# Reading an antibody interface with an HMA domain-containing protein

The target is an HMA domain-containing protein, possibly just one domain of it. The site spans a largely acidic helix, the loop that follows it, and a stretch near the N-terminus.

Target sequence: MSIEFQVPDMTCGHCVKTITGAVNQAAPGATVTVDLPTHRVTVTGADDADKIEDAIRDAGYQPLPV

Starting antibody Fv: VH: QVQLVQSGAEVKKPGASVKVSCKGSGYDFEDSQIHWVRQAPGQRLEWIGEINFKALRARYNQKFKGRVTLTVDISASTAYMELSSLRSEDTAVYYCAREGKDIYAFDIWGQGTLVTVSS VL: DVVMTQSPLSLPVTPGEPASISCRSSQSLETLSGKYRLNWYLQKPGQSPQLLIYGASNRASGVPDRFSGSGSGTDFTLKISRVEAEDVGVYYCMQDLGIPYTFGQGTKVEIK

Structure prediction before any mutation:
């Protein structure tokens, strides 16, 4: 299954690396796809949205529902 | 015991700057995020911004962008808020607050710092 | 910005009676995980704000069980089942779903 959200304050390559790392730590084995122009993140192979959300907030970013 | 202790009251003239300190104790300061909130007399609480120690980022209420700088000295367990180009409407009590781990709400607040801007 | 609207703004109470404070947001406060980013703070006279309720319904550590929070979406309520003299002060709701984080106007609870 996939979880999709926006991160409006993800604006650069460093942001993408930080968010991808945080998600991979929270959901090992999941695939993270990022569309930087739209600030969208898709996580495939994860089903714990609470854990993903907390990981992204702990990394200093604001995940919003799409 | 977990606490945040702020620097003392300040009286400033319009156009000056003020820098308020917020020292944390009783917890791992570097694992937290510090928010700044102000309250002008008779007004609601107003969020100023956040300094995230893990991401080494500050995020600001756009209302204050260009006038506020949030910084941290981790070795001193102290966060700072600097507000420049002061106006009389900046007269307020300025609070720092810790974002509690796993609850993500402000669970510990400093005692507040009154900043008075008068000519 | 998300606008937070409280009612009533002034709430005179008799000790021992219940009190109820409403908070409405201009946008849904629902998170990715179906939780709500709505917090309640109490500012007693001359003091810093203190956290009462986080995530719409969870009492913070040390908060008496006479305080309860409820609601979903855009409509939230704080209830005090039996007001005590120490409960006087200004109650604020706050959203922390998106920046800037925003507070309601406050509800002043006082003994009549």
């Amino acid at each position: 299954m996939s979880i999709e959200f926006q991160v409006p304050d993800m604006t650069c390559g460093h942001c993408v690396k930080t968010i991808t790392g945080a998600v991979n730590q929270a959901a090992p084995g999941a695939t993270v796809t990022v569309d930087l122009p739209t600030h969208r993140v898709t996580v495939t192979g994860a089903d714990d949205a609470d854990k993903i959300e907390d990981a992204i907030r702990d990394a200093g970013y604001q995940p919003l529902p799409v | 015991q977990v606490q945040l202790v702020q620097s003392g009251a300040e009286v400033k003239k319009p156009g000056a700057s003020v820098k308020v300190s917020c020292k944390g104790s009783g917890y791992d300061f570097e694992d937290s995020q510090i928010h700044w909130v102000r309250q002008a007399p008779g007004q609601r609480l107003e969020w100023i911004g956040e300094i995230n120690f893990k991401a080494l980022r500050a995020r600001y209420n756009q209302k204050f962008k260009g006038r506020v700088t949030l910084t941290v000295d981790i070795s001193a367990s102290t966060a700072y808020m600097e507000l420049s180009s002061l106006r009389s409407e900046d007269t307020a009590v300025y609070y720092c607050a810790r974002e509690g781990k796993d609850i993500y709400a402000f669970d510990i607040w400093g005692q507040g710092t009154l900043v008075t801007v008068s000519s | 910005d998300v606008v937070m609207t409280q009612s009533p703004l002034s709430l005179p109470v008799t000790p021992g009676e219940p009190a109820s404070i409403s908070c409405r947001s201009s946008q849904s406060l629902e998170t990715l995980s179906g939780k709500y980013r709505l917090n309640w703070y109490l500012q007693k006279p001359g003091q810093s704000p203190q956290l009462l309720i986080y995530g719409a319904s969870n009492r913070a550590s040390g908060v008496p069980d006479r305080f309860s929070g409820s609601g979903s979406g855009t409509d939230f309520t704080l209830k005090i089942s039996r007001v005590e003299a120490e409960d006087v002060g200004v109650y604020y709701c706050m959203q922390d779903l998106g920046i800037p984080y925003t507070f309601g106007q406050g509800t002043k609870v006082e003994i009549k």

HC and LC mark the antibody's heavy and light chains, each numbered sequentially rather than by an antibody scheme. Structures and outcomes alike come from computation, not experiment. Each mutant is built on and compared with the working design, meaning the best so far.

## The CDRs around the target helix

With tryptophan in place of HC Gln33, the antibody is predicted to bind worse. This CDR-H1 glutamine only grazes target Arg57 and Asp58. An indole may be too bulky here, but the mutant has no reliable pose to confirm that.

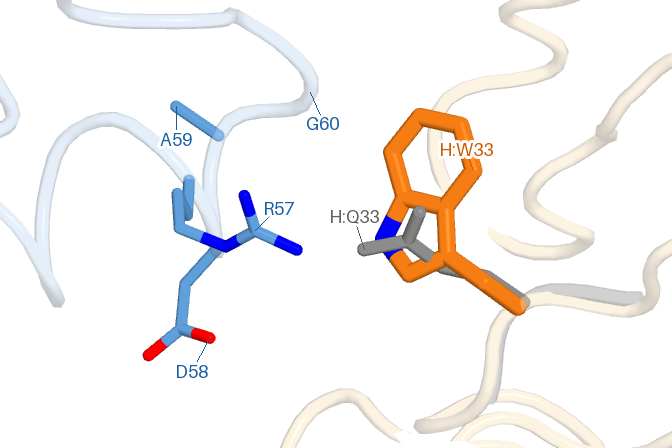
Tryptophan (orange) in place of HC Gln33 (gray), overlaid on the earlier pose, with target Arg57 to Gly60 in blue. Dashes in these pictures mark polar contacts in a single prediction; some don't hold up in repeat predictions, and the text doesn't count them.

Asparagine in place of LC Leu32, isoleucine in place of LC Leu97 and methionine in place of LC Tyr101 together reduce predicted binding. Originally, LC Leu32 rests against target Phe5, Glu53, Pro63 and Pro65, while the other two hydrogen-bond to target Gln62. Lost hydrophobic packing is plausible, though the new geometry is uncertain and no single substitution can be blamed.

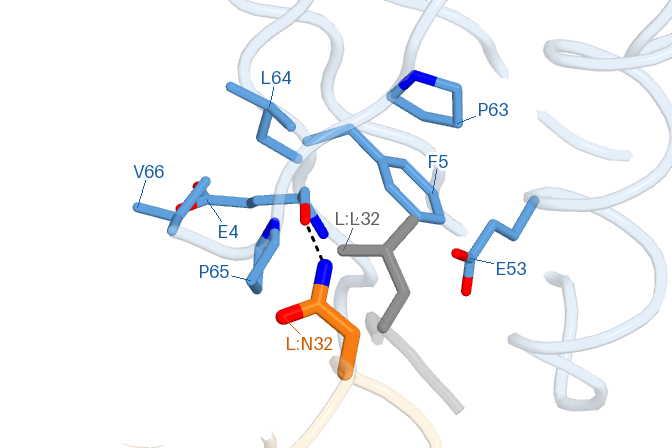
Asparagine in place of LC Leu32, near target Phe5, Glu53, Pro63 and Pro65.

Threonine in place of LC Asp96 is predicted to be beneficial and enters the working design. The aspartate's backbone hydrogen-bonds to target Arg57 and Gln62, whereas threonine makes no lasting contact. The benefit seems indirect: target Arg57 gains a salt bridge with HC Glu50 and hydrogen bonds with HC Gln33 and HC Asn52, although HC Tyr104 loses contacts with target Asp54 and Asp58.

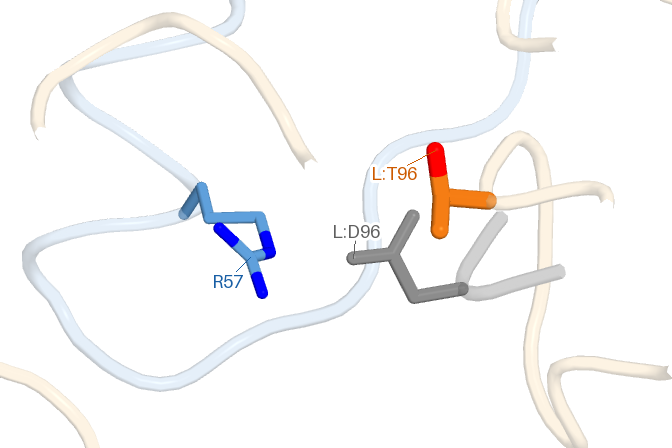
Threonine in place of LC Asp96, with target Arg57.

Lysine in place of LC Arg37 is predicted to impair binding severely. The arginine now forms a salt bridge with target Glu53, and the mutant cannot be placed confidently. Since lysine keeps the charge, the reach or forked shape of the guanidinium group probably matters.

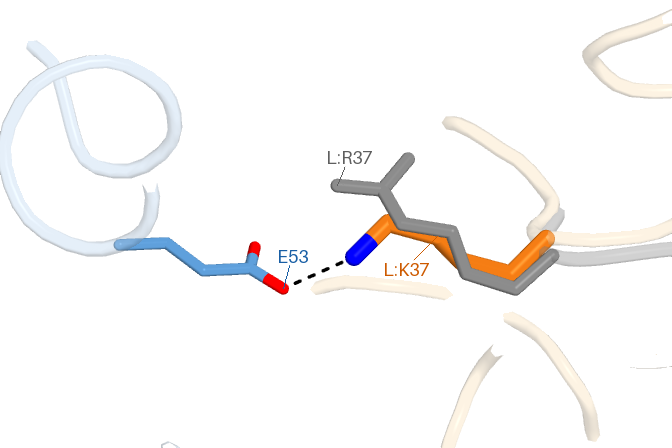
Lysine in place of LC Arg37, with target Glu53.

A mutant with tyrosine in place of LC Ser33 is predicted to bind much worse. The serine hydrogen-bonds to target Asp50. Tyrosine's position is unresolved, but its ring would likely carry the hydroxyl too far to keep that bond.

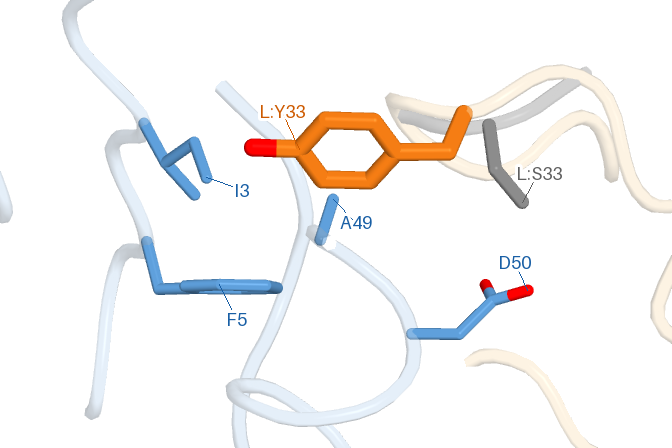
Tyrosine in place of LC Ser33, overlaid on the earlier pose near target Ile3, Phe5, Ala49 and Asp50.

## CDR-H2, CDR-H3 and CDR-L3

Combining glutamine in place of HC Arg57, lysine in place of LC Thr31 and leucine in place of LC Gly98 is predicted to be strongly deleterious. HC Arg57 pairs with target Asp9, hydrogen-bonds to the backbone of target Gly60 and lies against target Tyr61. The other two make only glancing contact, so losing the arginine is a natural suspect, but no dependable structure supports this.

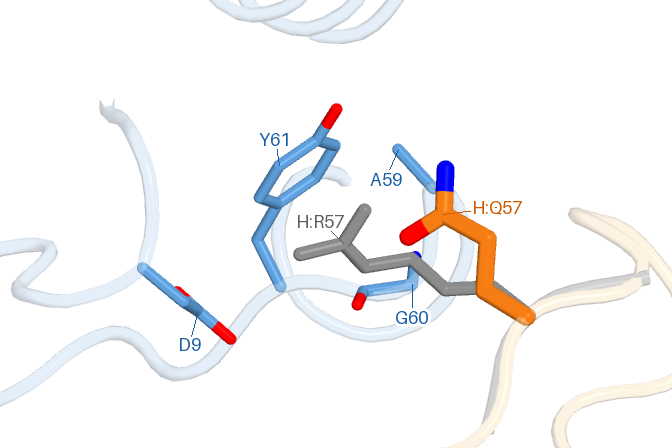
Glutamine in place of HC Arg57, overlaid on the earlier pose near target Asp9, Gly60 and Tyr61.

With threonine in place of HC Asn52, isoleucine in place of HC Phe53 and phenylalanine in place of LC Tyr101, predicted binding is greatly improved. All three are carried forward. HC Thr52 trades hydrogen bonds to the backbone of target Arg57 and Asp58 for packing against target Gly60. HC position 53 makes no persistent contact either way, LC Phe101 gives up a hydrogen bond to target Arg57, and HC Ala55 leaves target Ala59. These contacts do not readily explain the gain, which belongs to the set as a whole.

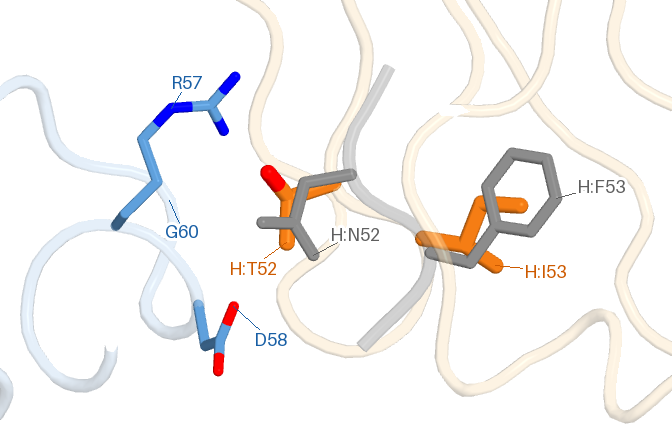
Threonine in place of HC Asn52 and isoleucine in place of HC Phe53, with target Arg57, Asp58 and Gly60.

Isoleucine in place of HC Glu99 sharply reduces predicted binding. This CDR-H3 glutamate forms a salt bridge with target Arg57. No trustworthy pose emerges, but a hydrocarbon side chain cannot supply that pairing, which likely explains the drop.

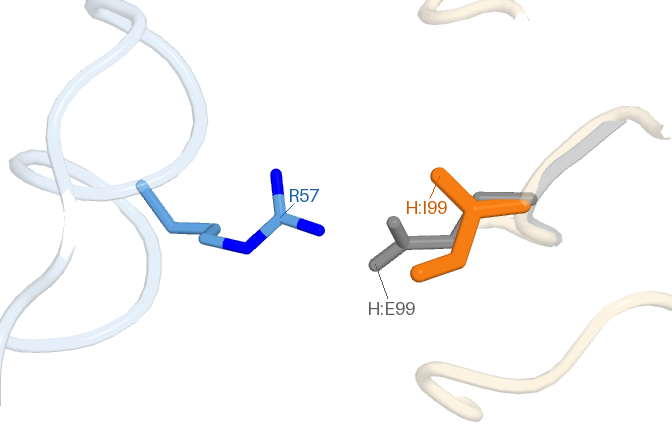
Isoleucine in place of HC Glu99, overlaid on the earlier pose beside target Arg57.

Leucine in place of LC Ile99 is predicted to be about neutral and is not kept. Both isomers sit against target Gln62, suggesting either shape fits. Elsewhere, LC Phe101 gains packing with target Gln62, while HC Tyr104 loses it with target Glu53.

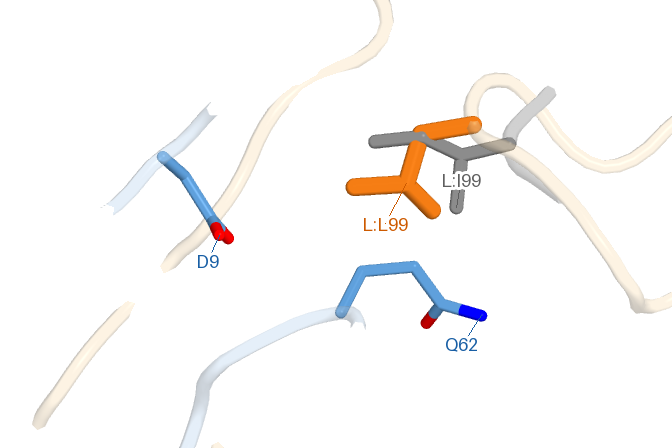
Leucine in place of LC Ile99, with target Asp9 and Gln62.

With lysine in place of LC Leu97, the design is predicted to bind far worse. The leucine leans on target Pro65. Where lysine would sit is unclear, but its charge probably suits that nonpolar ring poorly.

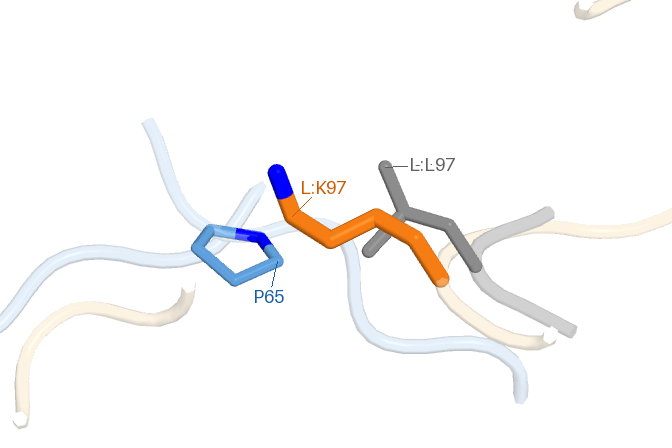
Lysine in place of LC Leu97, with target Pro65.

Arginine in place of HC Tyr104 is predicted to be highly deleterious. The tyrosine lies along target Glu53 and Arg57 and hydrogen-bonds to target Asp54. Arginine gains a salt bridge with that aspartate but brings positive charge against target Arg57, and HC Arg57 loses its bridge to target Asp9. These costs apparently outweigh the new ion pair.

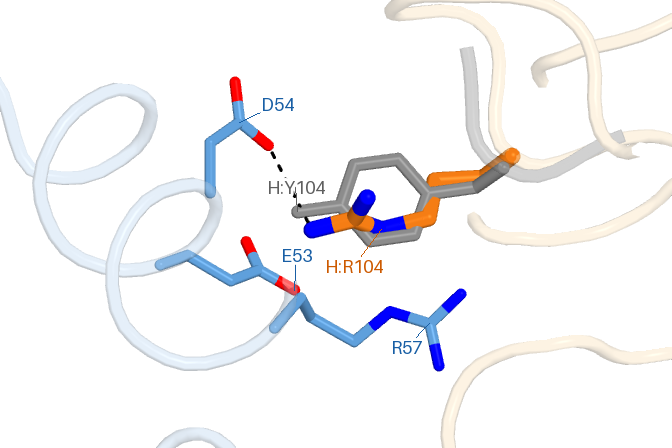
Arginine in place of HC Tyr104, with target Glu53, Asp54 and Arg57.

## The light-chain loops and their heavy-chain neighbours

Tyrosine in place of HC Arg59, histidine in place of LC Arg37 and arginine in place of LC Gly98 are together predicted to impair binding greatly. HC Arg59, though close to the like charge of target Arg57, contacts target Tyr61 and Gln62. LC Arg37 pairs with target Glu53, and LC Gly98 skims target Gln62 and Leu64. Without a settled pose, lost contacts and crowding both remain possible causes.

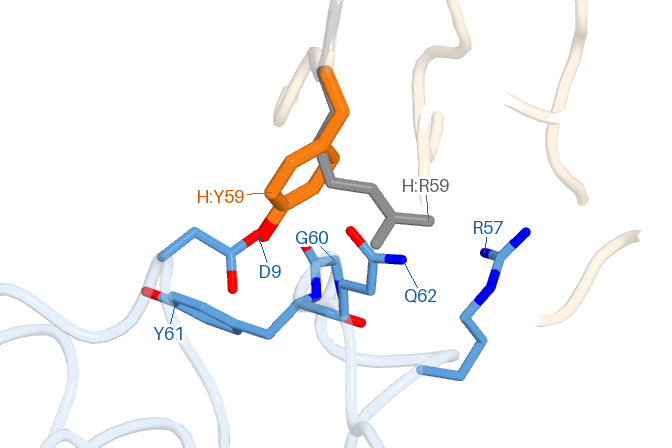
Tyrosine in place of HC Arg59, overlaid on the earlier pose near target Asp9, Arg57, Tyr61 and Gln62.

The mutant with serine in place of LC Thr31, leucine in place of LC Arg37 and leucine in place of LC Ile99 is predicted to bind much worse. Its arrangement is uncertain. However, LC Leu99 alone is about neutral and LC Thr31 hardly reaches target Glu53, so the arginine's lost salt bridge is the likeliest cause.

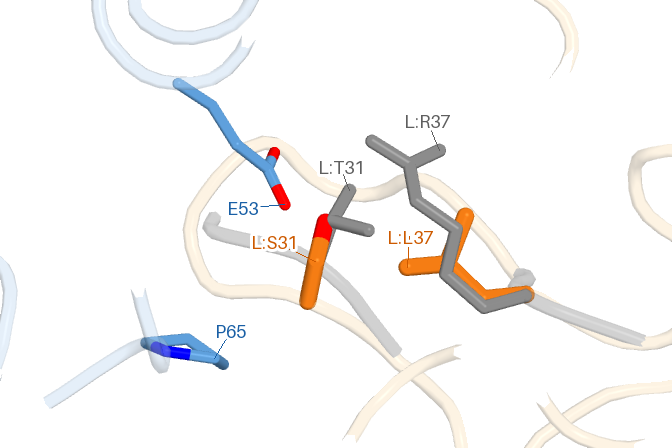
Serine in place of LC Thr31 and leucine in place of LC Arg37, overlaid on the earlier pose near target Glu53 and Pro65.

Isoleucine in place of LC Pro100 is predicted to improve binding greatly and joins the working design. Neither residue steadily touches the target. Yet the backbones of LC Thr96 and LC Gly98 gain hydrogen bonds to target Gln62, and LC Ile99 reaches target Pro8. Removing proline's constraint may let CDR-L3 settle more favourably. In exchange, HC Arg57 loses its salt bridge with target Asp9, and LC Lys35 its packing against target Asp50.

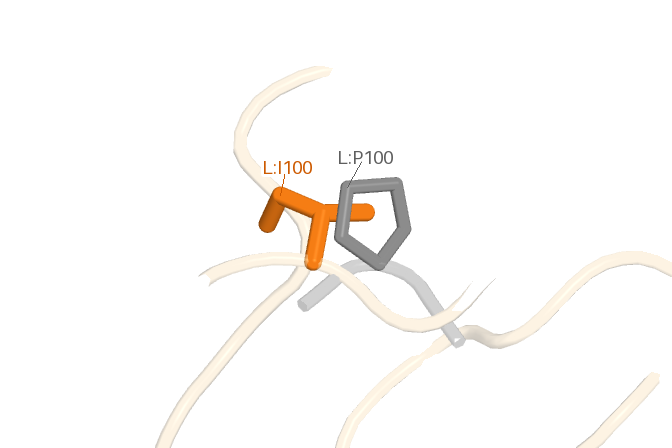
Isoleucine in place of LC Pro100, with no target residue near enough to draw.

With tryptophan in place of LC Thr31, predicted binding is reduced. Threonine merely brushes target Glu53, while tryptophan hydrogen-bonds to it and covers target Phe5 and Pro63 to Pro65. Across the interface, though, HC Arg59 loses the salt bridge it now makes with target Asp9, which may cost more than the added packing returns.

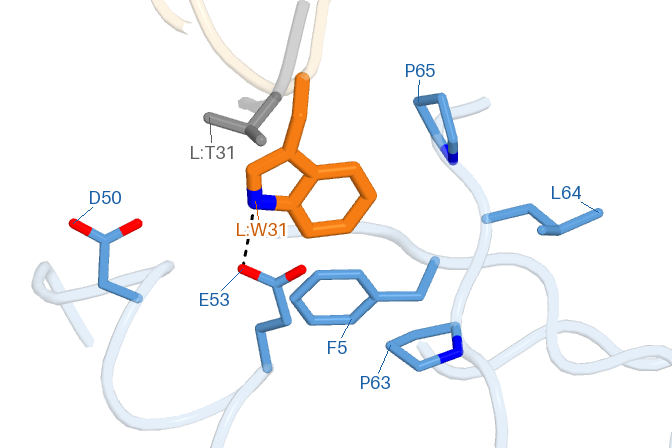
Tryptophan in place of LC Thr31, with target Phe5, Glu53 and Pro63 to Pro65.

Glutamate in place of HC His35, lysine in place of HC Arg59 and aspartate in place of LC Arg37 jointly cause a large fall in predicted binding. The histidine scarcely meets target Arg57, while HC Arg59 and LC Arg37 pair with target Asp9 and Glu53 respectively. Repulsion between LC Asp37 and target Glu53 may contribute, though the complex cannot be modelled reliably.

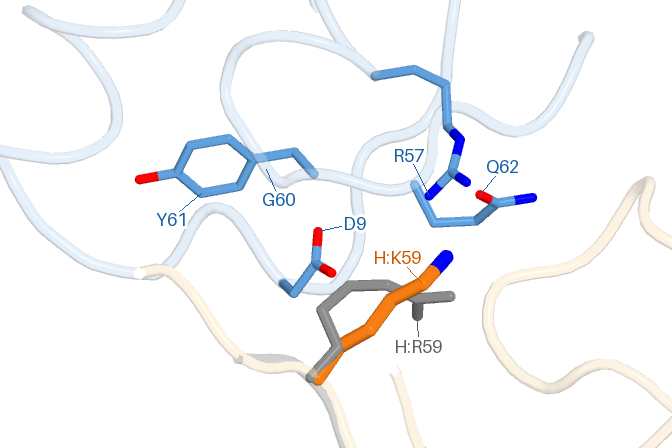
Lysine in place of HC Arg59, overlaid on the earlier pose near target Asp9, Arg57, Tyr61 and Gln62.

Alanine in place of LC Glu30 leaves predicted binding essentially unchanged, so the glutamate stays. Both residues make only marginal contact with target Pro65, consistent with a peripheral position.

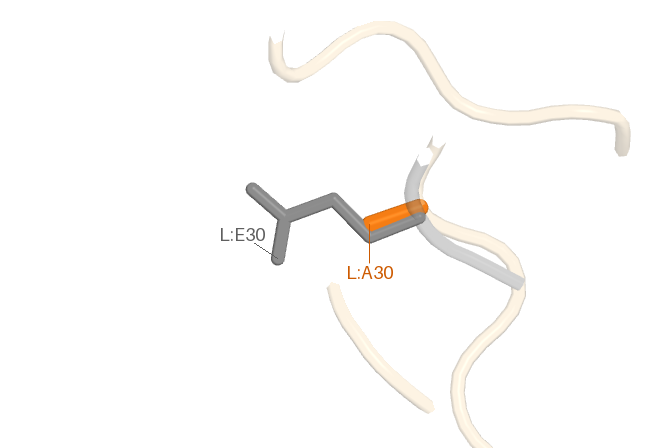
Alanine in place of LC Glu30, with no target residue close enough to show.

Glycine in place of HC Asp102 is predicted to be roughly neutral and is not adopted. The aspartate touches target Asp54 but sits near the negative charges of both that residue and target Asp58. Glycine removes the packing and the repulsion, which may cancel out.

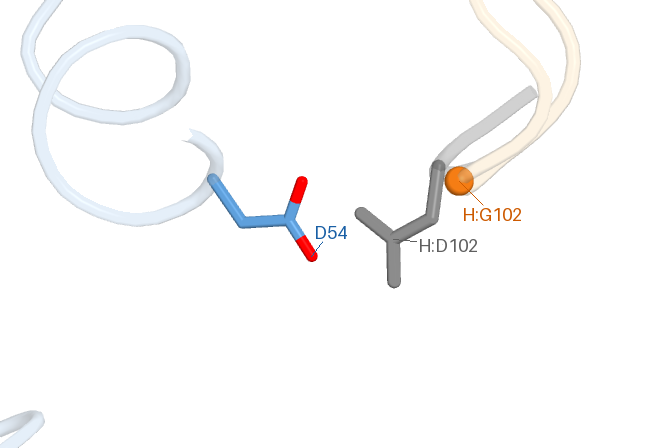
Glycine in place of HC Asp102, with target Asp54.

## The whole interface

The best design carries HC Thr52, HC Ile53, LC Thr96, LC Ile100 and LC Phe101, and is predicted to bind far better than the start.

Final sequence: VH: QVQLVQSGAEVKKPGASVKVSCKGSGYDFEDSQIHWVRQAPGQRLEWIGEITIKALRARYNQKFKGRVTLTVDISASTAYMELSSLRSEDTAVYYCAREGKDIYAFDIWGQGTLVTVSS VL: DVVMTQSPLSLPVTPGEPASISCRSSQSLETLSGKYRLNWYLQKPGQSPQLLIYGASNRASGVPDRFSGSGSGTDFTLKISRVEAEDVGVYYCMQTLGIIFTFGQGTKVEIK

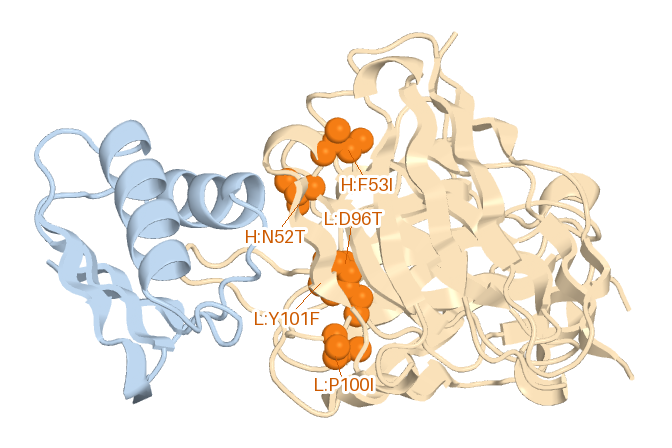
The final complex, with the target pale blue, the antibody pale orange and side chains that differ from the start as orange spheres.

The predictions favour charges matched residue by residue. Target Arg57 takes the acids HC Glu50 and HC Glu99, with the uncharged ring of HC Tyr104 alongside. Target Glu53 takes LC Arg37, where even lysine falls well short, and target Asp9 and Tyr61 meet HC Arg57 and HC Arg59.

They also favour nonpolar LC Leu32 and LC Leu97 over the patch around target Pro65, small polar LC Ser33 beside target Asp50, and a CDR-L3 whose backbone can hydrogen-bond to target Gln62, with isoleucine rather than proline at LC position 100. They argue against large aromatics at HC position 33 and LC positions 31 and 33, lysine against target Pro65, arginine at HC position 104, and giving up the salt bridges of HC Glu99 or LC Arg37.